Our target was a bacteriocin immunity protein from Liquorilactobacillus, or possibly one domain of it, with this sequence: MKWYSGGKERGDEAIKIIEELLVELKSNVDNEPLENILLSYKNEIMSKSYSIPLLFNRMNLEISKTIRNHGIKLSDVESKKLKELMNLSNIRYGY

And our starting design was this minibinder of 94 residues: SEEEEAFMMAMLVLDFVVRRYPELGELFDELLENSPEAIRLIMRFGLDFPDDRREIIRGVKEGDYERAVERFVNNHPGELRRLIRRLERIRRAQ

Backbone model:
């Protein structure tokens, strides 16, 4: 029983990636603003949003803003995982 | 590009709408995942409001787009209602 199986699967994958990122990011206190954003979106995804593509679009904007505004520097591993998270958007005609 | 900005604007508008009307989430989710026709209609909607689009995109670049999106939604309820009805028709025809 699923409203939309593709969206549920991507939501579950996003939660997994966010959890992995949160573990990696905690080693550096400078990452706290990004950790707070990722935790907030994990909770929103878990609340069974019915529009995963719209939520991911907003999340990607917030992640980009947070990194820019706080001058966050990510390790190669963290950057790769973050890109993987941000690429979960499946919108082929836009970004 | 203008099309990319139009689509971004429209996505932010639909996101504002779905947060106030969660019952539309399944409609938007299904169409955005599976319907090139719906995506083209959504992009055209963003193309039709160049001044509002400019304001919203400026907000994205400045990190504060929410007020501009809310103003657009409040000023264009009829246009939004028509878009949603057209999206519902696309879903039914699939």

The site centred on a helical stretch of the target, where P53, L54 and L61 offered hydrophobic surface beside polar N57 and positively charged R58. Around it lay the target's R10, K65, and loops carrying Y50, S51, I91 and Y93. The binder engaged it mainly through helices 1 and 2.

Every structure and binding effect I'll describe was inferred by computation, and none was observed in an experiment. At each step, a script mutated the best design so far, which I'll call the reference.

We began with D15->L/E33->Y, and predicted affinity fell far below that of the reference. The binder's D15, in helix 1, had formed a salt bridge with target R58, and E33, in helix 2, another with target R10. The replacements still lay against those arginines, but neither could balance a positive charge. That probably contributed to the loss, though we couldn't divide the blame between the two mutations.

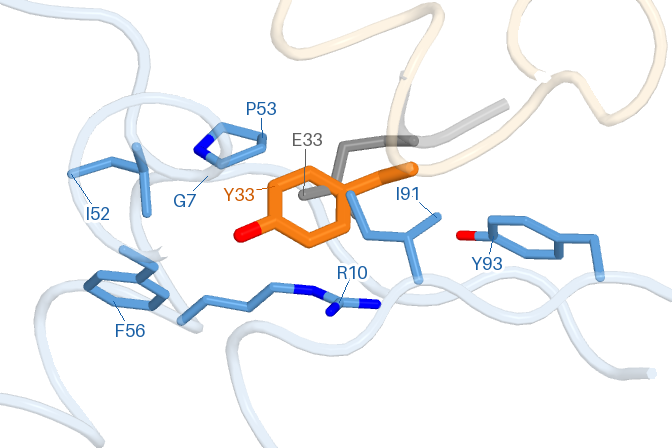
Here is E33->Y near target G7, R10 and P53, with the old side chain gray, the new one orange and target residues blue. Only one of the repeated predictions is pictured each time, with dashes for its possible hydrogen bonds; the text goes by what most predictions agree on, which may be fewer bonds.

The L12->Y/F28->W variant was computed to be a strongly affinity-reducing change. The binder's L12, in helix 1, had rested against target L61, and F28, in helix 2, against target L54. The mutant could not be placed on the target reliably, so I have no new contacts to describe. Two larger side chains may have crowded the hydrophobic centre, but that was only a guess.

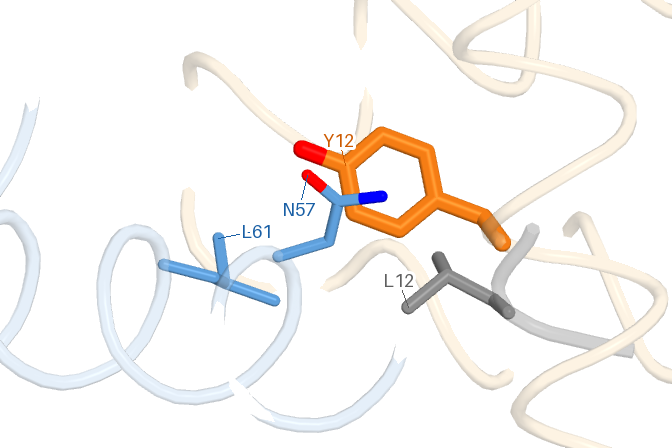
This is L12->Y beside the target's N57 and L61.

Following I39->L, in helix 3, the complex was predicted to be about equally stable. Isoleucine had touched target Y93; leucine met target I91 instead, while the binder's M43 picked up the tyrosine. It looked like an even trade of hydrophobic contacts, and the starting design remained the reference.

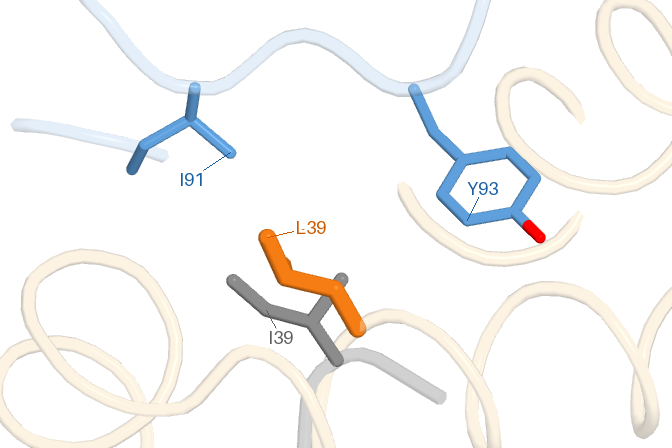
Here we see I39->L with target I91 and Y93.

R19->Y/E33->T was expected to make the binder hold the target much as before. In helix 1, R19 had sat close to the like charge of target R58, whereas tyrosine found no lasting contact. Threonine at position 33 gave up the salt bridge to target R10 and only grazed that region. Removing a repulsion might have offset losing an attraction, or both might have mattered little. Neither mutation was kept.

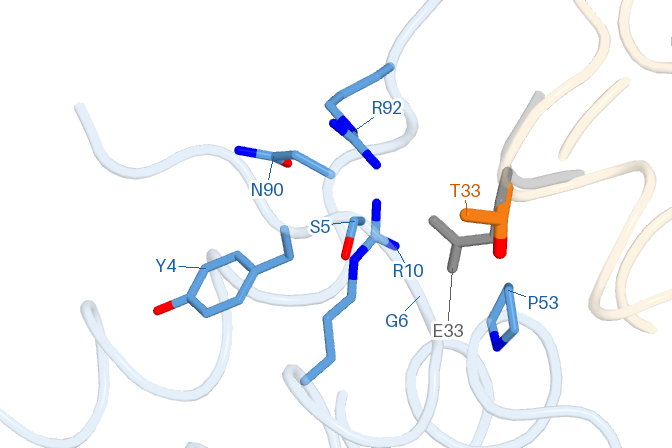
This view places E33->T among target S5, G6, R10 and P53.

With F7->Y, in helix 1, predicted affinity showed no real departure from the reference. Either ring leaned on target I91, and the added hydroxyl found no hydrogen bond across the interface, so phenylalanine stayed.

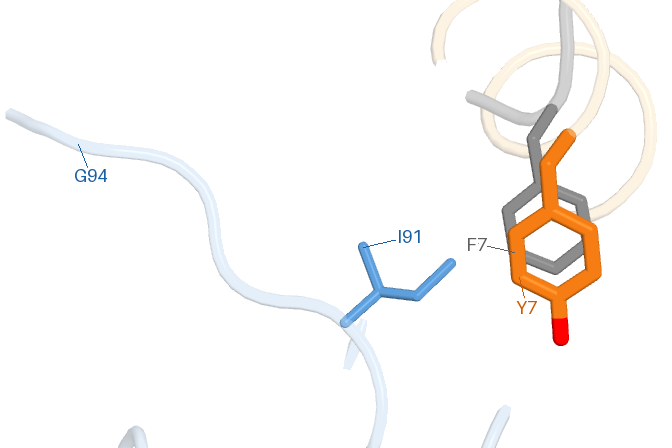
Here is F7->Y next to target I91 and G94.

The L12->V/E33->N variant was modelled as an affinity-enhancing change, and it became the reference. Leucine at position 12 had sat against target L61, while the smaller valine merely brushed it and target N57. Asparagine at position 33 replaced the salt bridge to target R10 with a hydrogen bond and stayed against target P53. An amide oxygen can accept a bond from arginine without needing a charge, so the chemistry was reasonable, but this step couldn't tell us which mutation earned the gain.

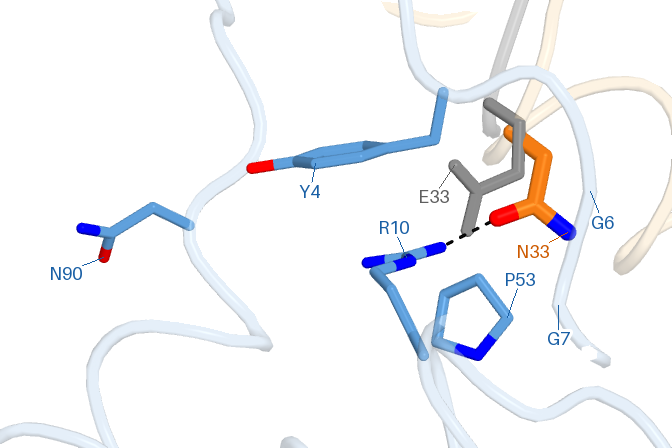
This is E33->N with the target's G7, R10 and P53.

Following E62->D, in the binder's helix 4, the modelled complex was about as stable as this new reference. Glutamate had only just reached target R68, and the shorter aspartate made no persistent contact. Apparently there had been little to lose.

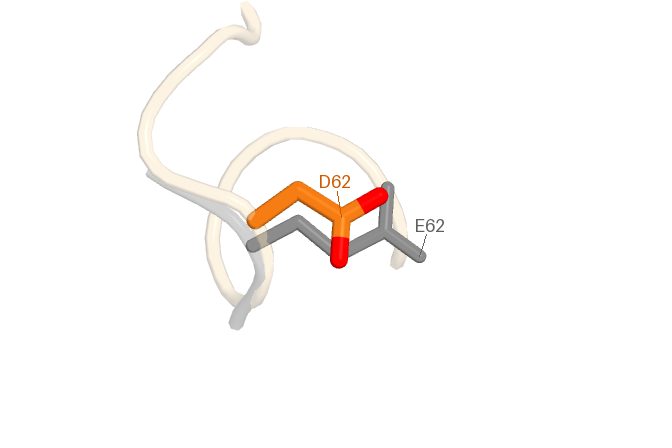
Here is the binder's E62->D, with no target residue near enough to draw.

F7->L/E62->L was predicted to leave binding essentially unchanged. Leucine at binder position 7 lost the ring's contact with target I91, and leucine at 62 skimmed target R68 much as glutamate had. This suggested that the I91 contact from position 7 was dispensable.

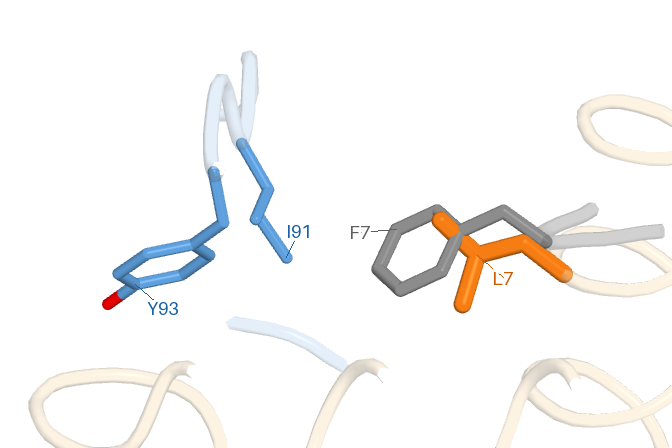
We see F7->L alongside target I91 and Y93.

For E62->K, computed affinity again stayed level with the reference. Lysine, like glutamate, made only glancing contact with target R68. Since even reversing the charge had so little effect, binder position 62 probably lay outside the working interface. None of its substitutions was carried forward.

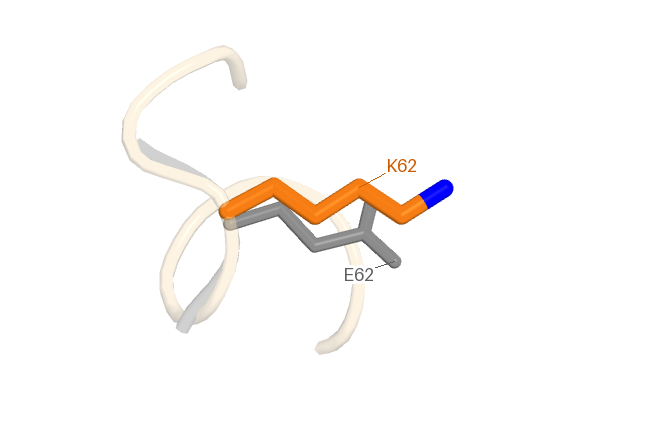
This is the binder's E62->K, with no target residue close enough to appear.

The E4->I/V18->F variant, with both mutations in helix 1, was predicted to reduce affinity greatly. Position 4 went from no stable contact to a faint one with target Y93. Valine 18 had touched target L54, and phenylalanine reached target Y50 as well, while the binder's D15 and R19 gained hydrogen bonds to that tyrosine. However, binder L14 and L32 lost target L54, and binder N33 lost target P53. Contacts with the loop seemed to have come at the expense of the hydrophobic centre.

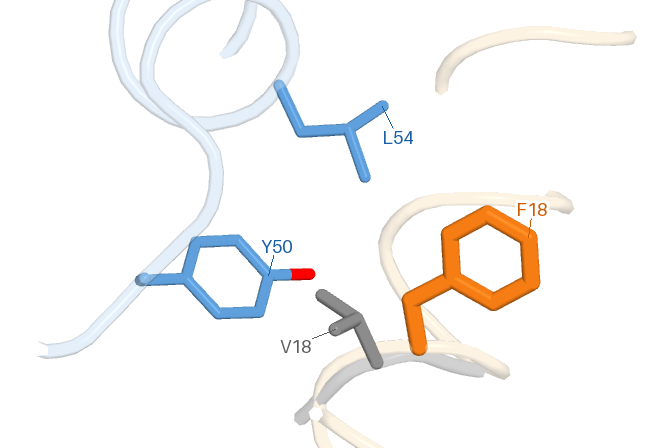
Here is V18->F, from the paired mutation, with target Y50 and L54.

Following V18->F alone, the complex was computed to be less stable than the reference, though the drop was smaller. The ring again met target Y50 and L54, the same hydrogen bonds appeared, and binder L14 again left target L54. So phenylalanine was unfavorable by itself, perhaps through its bulk. E4->I apparently deepened the loss in the pair, for reasons its own faint contact didn't explain.

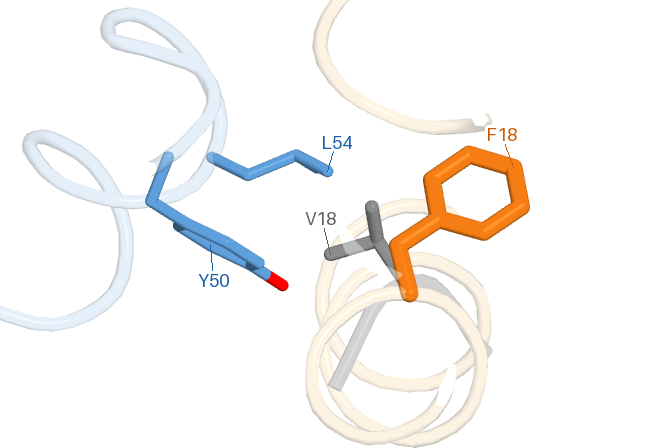
And here is V18->F alone, beside target Y50 and L54.

G25->S, in helix 2, was predicted to make the design bind better, and it joined the reference. Glycine had hardly reached target Y50 and S51, whereas serine formed a hydrogen bond to the S51 backbone. A small hydroxyl suits a nearby loop with exposed peptide groups. Binder D15 and R19 also gained hydrogen bonds to target Y50, while binder L14 and R19 lost their packing against target L54 and R58, respectively.

Notice that V18->F had produced the same Y50 bonds and the same L14 loss, with the opposite outcome. Those shared changes therefore couldn't explain either result alone, and serine's own bond was a plausible source of the benefit.

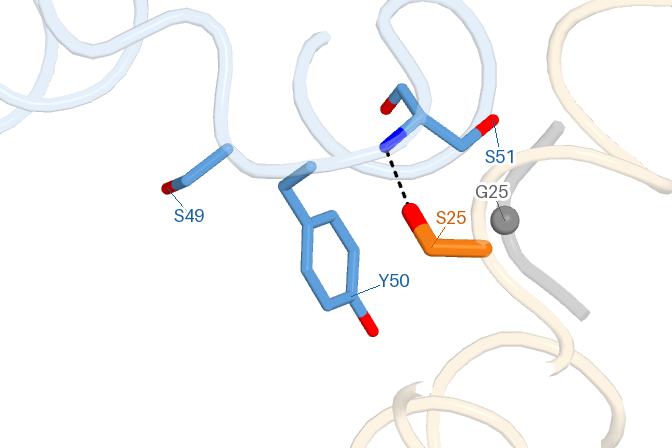
This is G25->S by the target's S49, Y50 and S51.

With M43->R/D48->E, both in helix 3, predicted affinity declined from the reference. Methionine had lacked a steady partner, and arginine gained a hydrogen bond to the backbone of target Y93; neither acid at position 48 engaged the target consistently. Meanwhile, binder R19 lost its backbone bond to target Y50, and binder P36 lost contact with target W3. Those losses may have outweighed the new bond, and the pair was dropped.

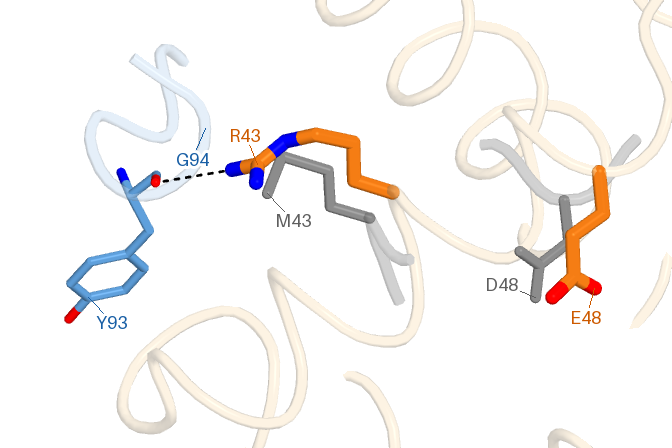
Here are M43->R/D48->E, with target Y93 and G94.

The S25->Q/G63->K variant was modelled as a large loss of affinity. The longer glutamine exchanged serine's bond to target S51 for bonds to the backbone of target K48 and S49, and lay against target Y50. The bonds from binder D15 and R19 to that tyrosine disappeared. In a binder loop, G63 had used its backbone to bond with target K65; lysine touched target S64 and K65 without that bond. Both positions may have needed a small residue, although either mutation could have caused most of the damage.

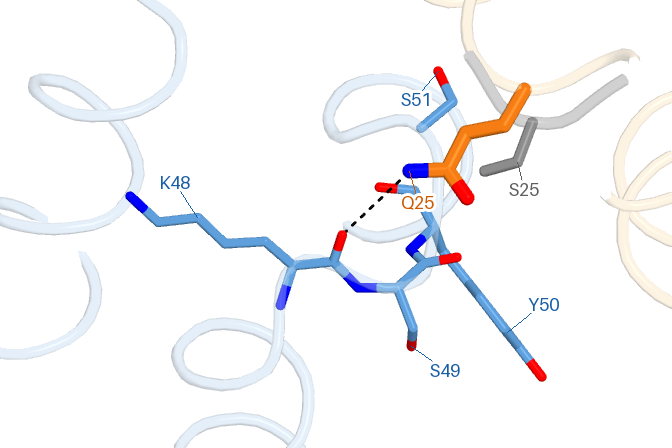
We see S25->Q with target K48, S49, Y50 and S51.

Following F7->Y/I39->V, the predicted stability of the complex was about the same, and the reference stood. Tyrosine preserved the contact with target I91, as it had earlier. Binder I39 had by now been touching target W3, I91 and Y93, and valine retained only I91, while binder D15 gained packing against target R58. The patch around position 39 again seemed tolerant of modest hydrophobic changes.

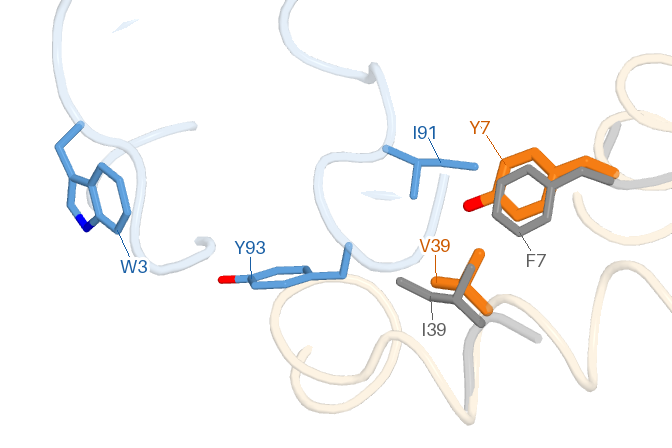
This view shows F7->Y/I39->V with target W3, I91 and Y93.

M8->Q/F28->M was computed to make the binder hold the target better, and both mutations entered the reference. In helix 1, M8 had lain against target N57 and L61. Glutamine kept the L61 contact and hydrogen-bonded to N57, a sensible match for a partly polar surface. At binder position 28, methionine retained phenylalanine's contact with target L54, perhaps fitting more easily through its flexibility. The gain came despite binder D29 losing a backbone bond to target S51 and binder P36 leaving target W3, and I can credit only the pair.

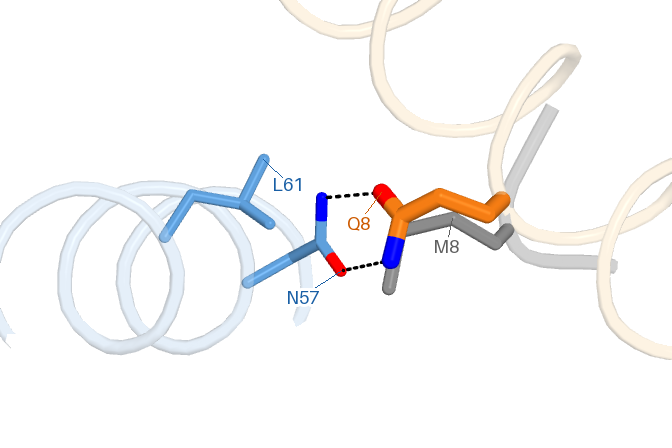
Here is M8->Q beside target N57 and L61.

For D15->Y, predicted affinity dropped steeply from the reference. Aspartate had joined two parts of the site, hydrogen-bonding to target Y50 and forming a salt bridge with target R58. Tyrosine instead lay across target L54, L55 and R58, and binder V18 lost its packing and R19 its backbone bond with target Y50. Binder Y65 and E66 found new polar contacts with target R58, but these evidently didn't compensate. This single mutation argued for a short acid at position 15, consistent with the earlier pair containing D15->L.

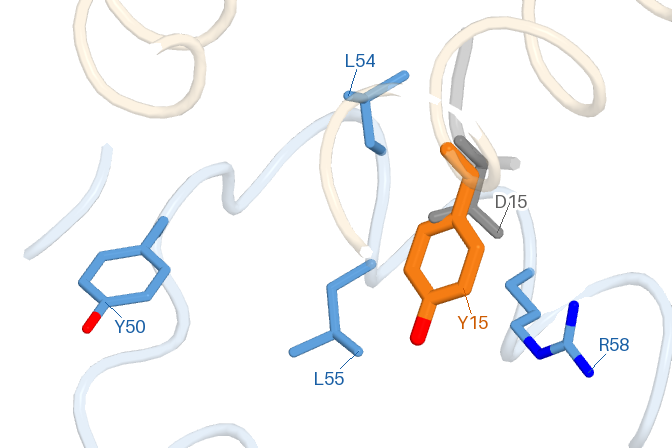
This is D15->Y among target Y50, L54, L55 and R58.

The N33->S/P36->R variant was predicted to be roughly affinity-neutral, and it wasn't kept. Serine lost asparagine's hydrogen bond to target R10 and only brushed target Y4, G7 and P53. Position 36, in helix 3, had no regular partner before or after. That cautioned against treating the R10 bond as essential, or assuming it explained the earlier gain from L12->V/E33->N.

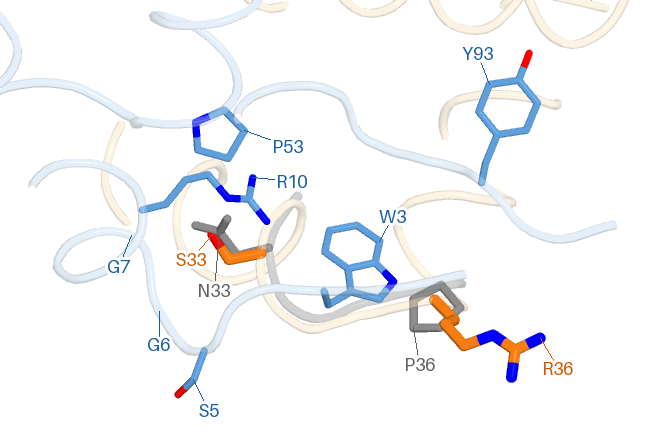
Here are N33->S/P36->R, with target W3, G7, R10, P53 and Y93.

The best design overall therefore carried M8->Q/L12->V/G25->S/F28->M/E33->N. It was predicted to bind far better than the start, its interface was modelled with confidence, and this was its sequence: SEEEEAFQMAMVVLDFVVRRYPELSELMDELLNNSPEAIRLIMRFGLDFPDDRREIIRGVKEGDYERAVERFVNNHPGELRRLIRRLERIRRAQ

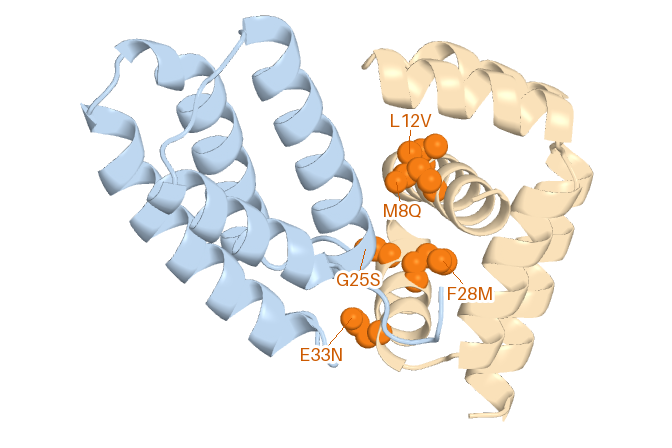
This is the whole final complex, with the target pale blue, the binder pale orange and the side chains that differ from the start as orange spheres.

So what did this target want from a binder? The predictions favored a hydrophobic centre without added bulk. Binder M11, V18, M28 and L32 surrounded target L54, while binder V60 and Y65 covered target L61. Glutamine at 8, bonding to target N57, was favored together with methionine at 28, and valine at 12 together with asparagine at 33.

Around that centre, they favored short, well-placed polar groups. The clearest cases were aspartate at binder position 15, linking target Y50 and R58, and serine at 25, reaching the backbone of target S51. Binder D29 bonded to target S5 and the backbone of I52, though it was never varied, and the backbone of binder G63 held target K65. Binder positions 7, 39 and 62 tolerated the substitutions tried.

The predictions argued against replacing the binder's acid at 15 with a hydrophobic or aromatic residue, and against phenylalanine at 18. With less certainty, because the mutations came in pairs, they also disfavored larger aromatics at 12 and 28, long side chains at 25 and 63, and isoleucine at 4. Several weaker-ranked designs gained hydrogen bonds, so a new contact had to be weighed against whatever it disturbed around the target's Y50, L54 and R58.